# Mutating a nanobody against a Macrostomum lignano EB domain-containing protein

A helical stretch and its neighbouring loops formed the surface that this nanobody covered on its target, an EB domain-containing protein from Macrostomum lignano. Every complex described here was modelled, and every binding outcome was predicted from those models rather than measured.

Target sequence, possibly a single domain of the protein: SHVPATNTNNGPCLSCSHGWGRCFGRAICCHPHGGCRVGFGPDTAACRRLPAKVLGCGRVATACLGGKGRCASRGICCTADSCETTNGCKDVKFEVKR

Starting nanobody: QVQLQESGGGLVQPGGSLRLSCAASGSINSNIVAGWYRQAPGKQREPVAISVTEDDTEYAEPVKGRFTISRDNAQNKVYLQMNSLKPEDTAVYYCWLYDADLDAVSWGQGTQVTVSS

Here is the predicted structure of the unmutated complex.
Amino acid sequence: SHVPATNTNNGPCLSCSHGWGRCFGRAICCHPHGGCRVGFGPDTAACRRLPAKVLGCGRVATACLGGKGRCASRGICCTADSCETTNGCKDVKFEVKR
Amino acid sequence: QVQLQESGGGLVQPGGSLRLSCAASGSINSNIVAGWYRQAPGKQREPVAISVTEDDTEYAEPVKGRFTISRDNAQNKVYLQMNSLKPEDTAVYYCWLYDADLDAVSWGQGTQVTVSS
Repeated sequence: SHVPATNTNNGPCLSCSHGWGRCFGRAICCHPHGGCRVGFGPDTAACRRLPAKVLGCGRVATACLGGKGRCASRGICCTADSCETTNGCKDVKFEVKR
Repeated sequence: QVQLQESGGGLVQPGGSLRLSCAASGSINSNIVAGWYRQAPGKQREPVAISVTEDDTEYAEPVKGRFTISRDNAQNKVYLQMNSLKPEDTAVYYCWLYDADLDAVSWGQGTQVTVSS
């Protein structure tokens, strides 16, 4: 496995869906403008290397739902376990800072 | 690209069992995430089971306690043991593999499972 042994704090920001998106939870793969793919299937398989309840790329994303979630895509706010539509999250970026 | 072939589907009475196999043309190892989807007529494809490792598995709620995913790395196969089958389990079952080293997904062609009384 190439997953680092130290992905414990909010987890690393992993790529998913062939580089299309970034992981926002073990079962959540999102693109800033392309929406989110949710569930335990091939589109989110790369994200299954994250620990449970870890936000992954959500650590650097704008907070939403009163701080309970992170902007994962335009108009979409995700917790580590689920996503919902929102009127916010209009300018989404979630590239990992060094 | 790894090719996948499912087998083991068929017609079975409610309460019966089937074991699906998914044969892979390449090696299955610890960097491979494996899973099963199913699609019933007129419905969207839905997840059934996933194996992240031999010891890290997850199941869709309707199949918990009845289905077991497993793998045989020596034979390059993934299995789905389906017990206590119900008519609601009738669907085409697809295996898939995700190779983390290649960041690549492969799908099988599907095998029909029909549960009818």

On the target, Ala45, Ala46, Arg48 and Arg49 were helical, while His18, Arg26, Phe40, Gly41 and Pro42 lay in loops. Each mutant was made from the best design so far, called the parent, and compared with it.

## Y98E

Glutamate replaced Tyr98 in the nanobody's third binding loop, CDR3. The starting design had no reliable placement on the target, so the tyrosine's partners were unknown. The result was a predicted loss of binding. The mutant's placement was also uncertain, leaving no contacts to explain the loss.

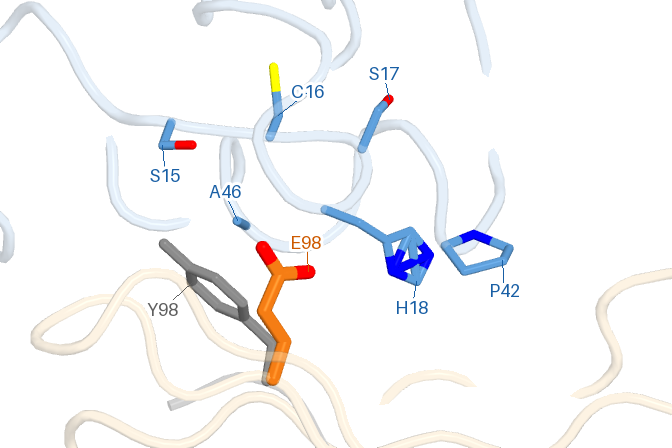
Y98E near target Ser15 to His18, Pro42 and Ala46, with the parent laid onto the mutant's pose, the old side chain gray, the new one orange and target residues blue. The close-ups each come from a single predicted structure, whose polar contacts are dashed; some don't hold up in repeat predictions, and the text doesn't count them.

## Y98M

The same Tyr98 became methionine, a flexible, nonpolar residue. This was predicted to diminish binding. Again, no dependable complex emerged to show why, and the starting design remained the parent.

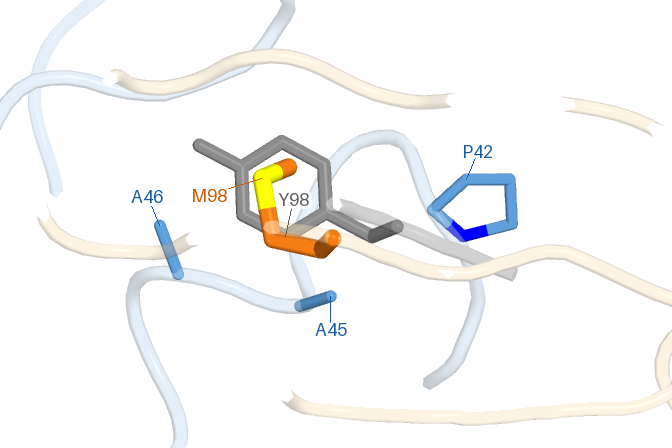
Y98M with target Pro42, Ala45 and Ala46.

## A100Y

Ala100 in CDR3, whose contacts were likewise unknown, was changed to tyrosine. A predicted gain made this mutant the new parent. The nanobody now took up a defined position, with Tyr100 against target Ala46 and Arg49. A broad ring can cover both an alanine methyl group and an arginine's hydrocarbon stem, which probably helped anchor the loop on the helix.

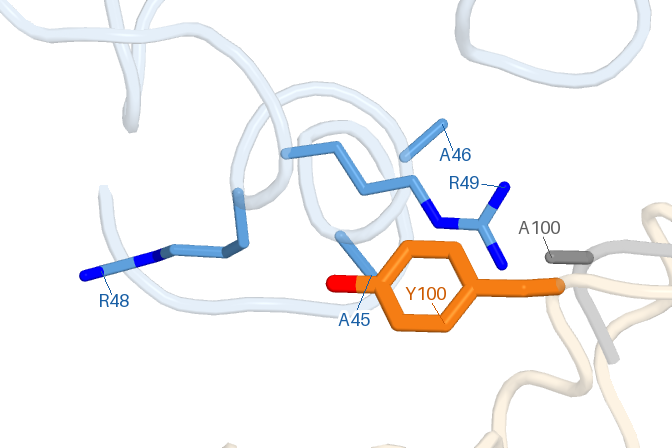
A100Y with target Ala45, Ala46, Arg48 and Arg49.

## Y100V

Valine replaced the nanobody's Tyr100, which had rested on target Ala46 and Arg49. The predicted loss was large. The complex was no longer well defined, suggesting that a short, branched side chain could not span the surface covered by the ring.

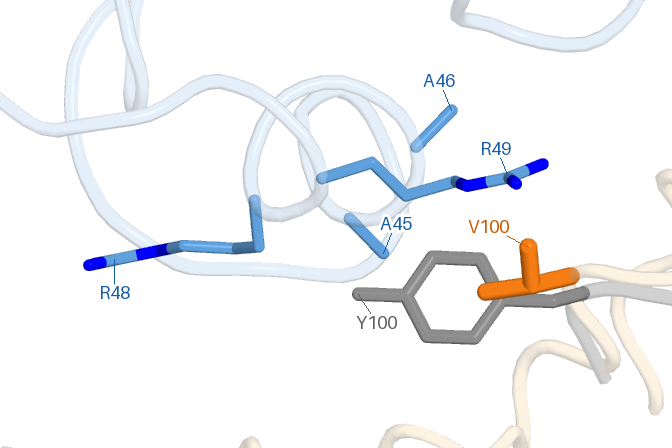
Y100V beside target Ala45, Ala46, Arg48 and Arg49.

## A104E

Ala104 in CDR3, which only grazed target His18, became glutamate. Predicted binding was essentially unchanged, and the parent was kept. Glu104 found no consistent partner, so the position seemed to contribute little with either side chain.

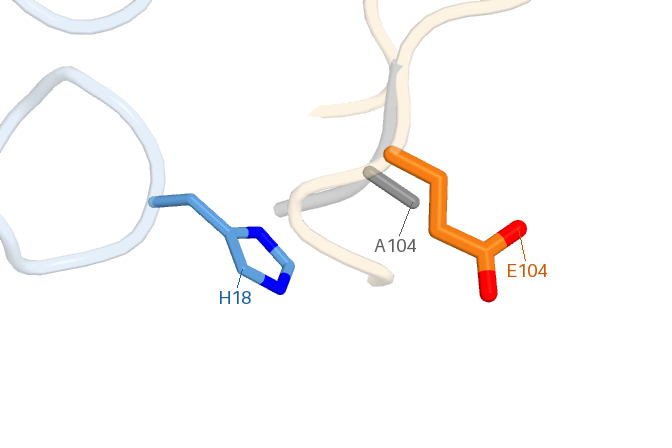
A104E with target His18.

## Y98L

In the parent carrying A100Y, nanobody Tyr98 lay against target Ala45 and Ala46. Replacing it with leucine was predicted to diminish binding. The mutant could not be placed reliably. Leucine is hydrophobic, but it may have fitted the two small alanines less well than a flat ring did.

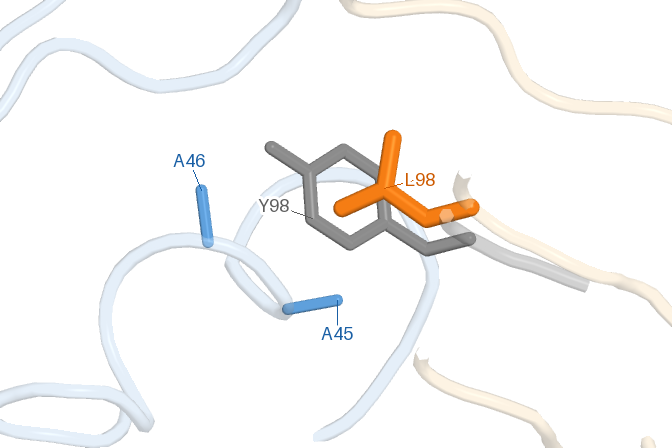
Y98L with target Ala45 and Ala46.

## Y98Q

Glutamine was substituted for the same tyrosine over target Ala45 and Ala46. A large predicted loss followed, and the nanobody's position became uncertain. A polar amide was probably a poor match for methyl groups, which offer it no hydrogen bonds.

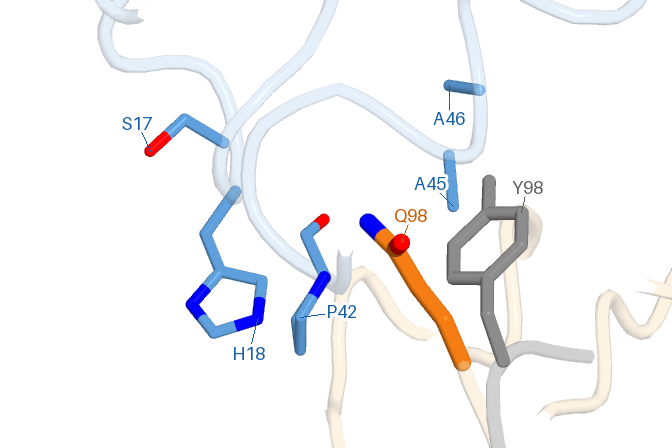
Y98Q with target Ser17, His18, Pro42, Ala45 and Ala46.

## D101E

Asp101 in CDR3, which had no persistent target contact in this parent, was lengthened to glutamate. The mutation was predicted to be roughly neutral and was not adopted. Glu101 kept the negative charge, and its extra reach brought no stable interaction.

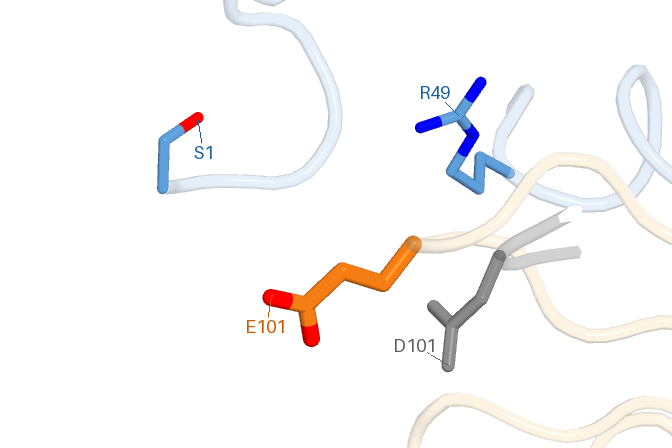
D101E with target Ser1 and Arg49.

## Y98P

Proline took the place of nanobody Tyr98, the ring covering target Ala45 and Ala46. Binding was predicted to diminish sharply. No trustworthy arrangement of the complex remained. Besides removing the aromatic surface, proline restricts the backbone and lacks an amide hydrogen, so it may have distorted CDR3.

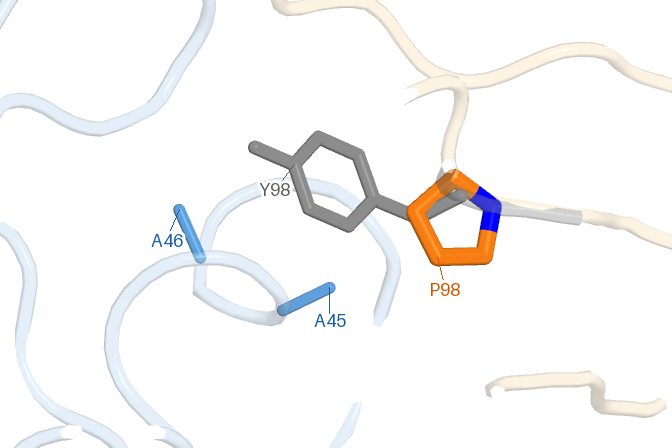
Y98P laid onto the parent's pose, with target Ala45 and Ala46.

## W96Q

Trp96, at the base of CDR3, touched target Gly41, Pro42 and Ala45, where a loop meets the helix. Its mutation to glutamine gave a large predicted loss and left the binding mode unresolved. These small target residues probably made a shallow platform better suited to a wide ring than to a narrow, polar side chain.

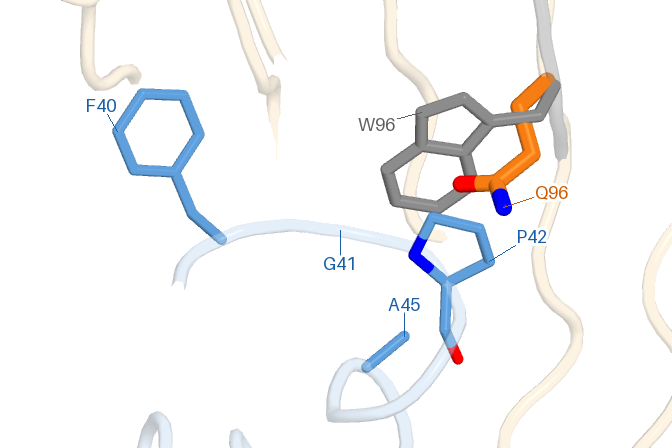
W96Q laid onto the parent's pose, with target Phe40, Gly41, Pro42 and Ala45.

## E58Y

Tyrosine replaced Glu58 in CDR2, which lay against target Phe40 and formed a salt bridge, a pairing of opposite charges, with target Arg48. This was predicted to diminish binding greatly. The mutant had no well-defined position. One likely cause was that Arg48 lost its acidic partner with nothing to replace it.

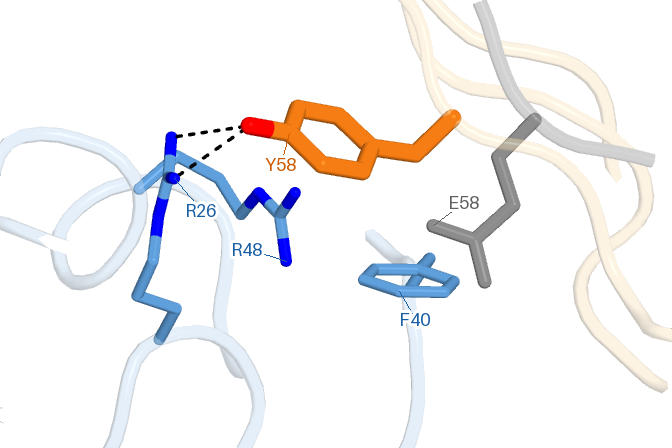
E58Y with target Arg26, Phe40 and Arg48.

## V105I

Val105 in CDR3, in contact with target Pro42, was enlarged by one carbon to isoleucine. The outcome was a predicted loss. Space beside the proline may have been tight, although the mutant complex was too uncertain to confirm this.

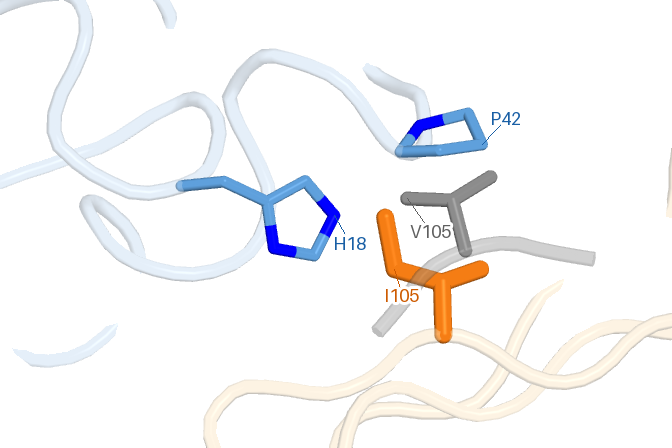
V105I with target His18 and Pro42.

## W96V

Nanobody Trp96, spanning target Gly41, Pro42 and Ala45, was changed to valine. The mutant showed a large predicted loss and could not be positioned with confidence. Together with W96Q, this suggested that the site needed tryptophan's breadth, since smaller residues fell short whether polar or nonpolar.

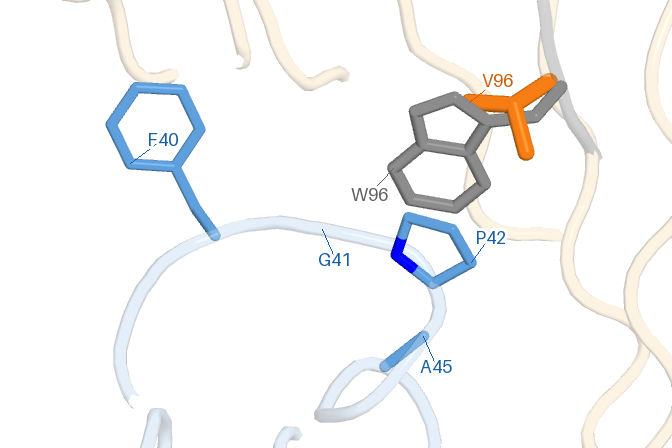
W96V laid onto the parent's pose, with target Phe40, Gly41, Pro42 and Ala45.

## Y59A

Tyr59 in CDR2, which brushed target Phe40, was trimmed to alanine. Predicted binding stayed about level, so the parent was retained. Ala59 kept the marginal contact, and neighbouring Ala60 of the nanobody now rested on Phe40. The ring at position 59 apparently added little to the interface.

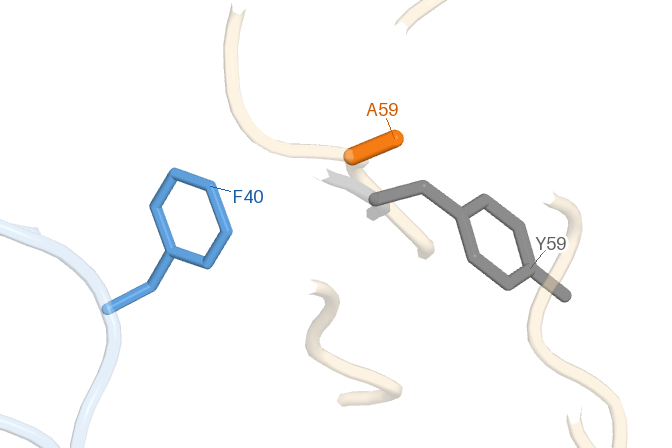
Y59A with target Phe40.

## Y100Q

Glutamine replaced nanobody Tyr100 at its contact with target Ala46 and Arg49. A steep predicted loss resulted, with no clear placement of the mutant. Glutamine is longer than valine and can form hydrogen bonds, yet neither stood in for tyrosine, pointing to the ring as the useful feature.

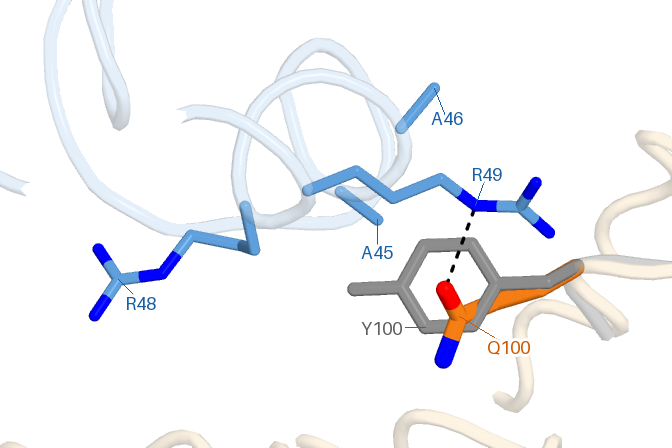
Y100Q with target Ala45, Ala46, Arg48 and Arg49.

## I50E

Ile50 in CDR2, a hydrophobic residue touching target Phe40, became glutamate. This was predicted to boost binding strongly, and the mutant, carrying A100Y and I50E, became the parent.

Glu50 still touched Phe40, but also formed a hydrogen bond to the backbone of target Gly41 and a salt bridge with target Arg48. Elsewhere in the nanobody, Val33 came against Arg48, Pro47 lost contact with Phe40, and Glu58 gave up its salt bridge to Arg48. Glutamate probably suited position 50 because its carbon stem preserved the packing while its charged tip satisfied nearby polar groups.

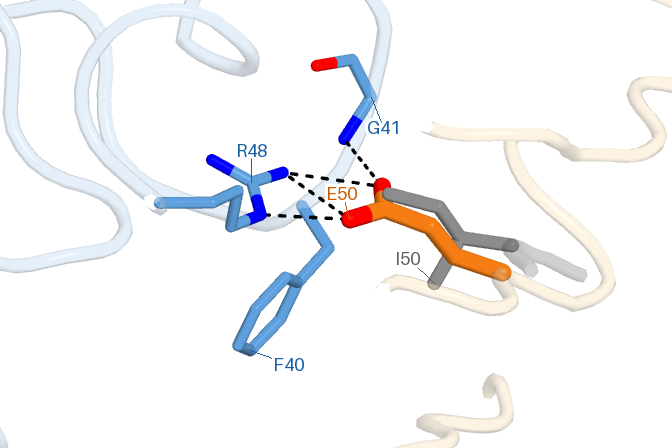
I50E with target Phe40, Gly41 and Arg48.

## E58W

Nanobody Glu58, now touching target Phe40 without a salt bridge, was mutated to tryptophan. The change brought a predicted gain and was carried forward. Trp58 also lay against Phe40, plausibly offering it a broader nonpolar face.

With Glu50 pairing with target Arg48, position 58 may have been free to give up its charge, as it had not been for E58Y. Both the parent and the ring differed between those mutants, however, so the two effects could not be separated.

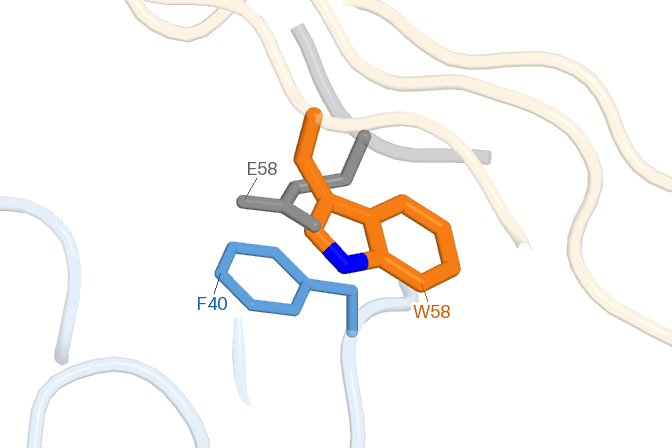
E58W with target Phe40.

## The resulting design

The best design combined I50E, E58W and A100Y, for a large predicted gain over the start. Its interface was modelled with moderate confidence.

Final nanobody: QVQLQESGGGLVQPGGSLRLSCAASGSINSNIVAGWYRQAPGKQREPVAESVTEDDTWYAEPVKGRFTISRDNAQNKVYLQMNSLKPEDTAVYYCWLYDYDLDAVSWGQGTQVTVSS

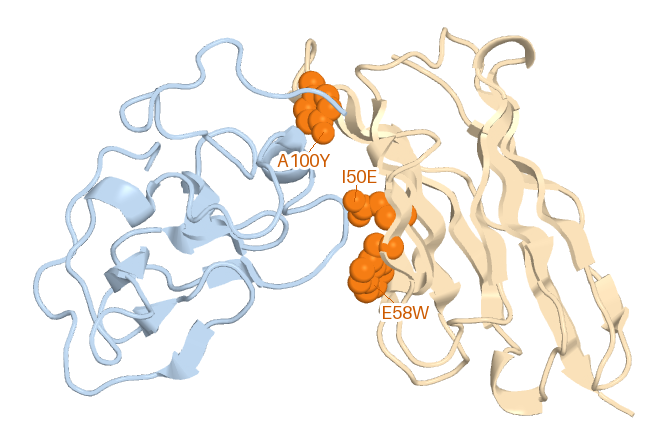
The whole final complex, with the target pale blue, the nanobody pale orange and the side chains from I50E, E58W and A100Y as orange spheres.

## What this target wants from a binder

The predictions favored broad aromatic side chains over the target's helix and adjoining loop: nanobody Trp96 on Gly41, Pro42 and Ala45, Tyr98 on Ala45 and Ala46, and Tyr100 on Ala46 and Arg49. They also favored an acidic partner for target Arg48, best supplied by Glu50, which reached the Gly41 backbone as well. With that partner present, tryptophan at nanobody position 58 suited target Phe40.

Other contacts surrounded this core in the final model, though their individual value was mostly untested. Nanobody Asp56 and Asp101 formed salt bridges with target Arg26 and Arg49, respectively, and Asp103 hydrogen-bonded to target His18. Nanobody Val33 and Val52 lay against target Arg48, while Tyr37, Val105 and Trp107 gathered around target Pro42.

The predictions argued against smaller, nonaromatic residues at nanobody positions 96, 98 and 100, against isoleucine at 105, and against removing the acid paired with target Arg48 without supplying another. The mutations tried at the peripheral positions 59, 101 and 104 made little predicted difference.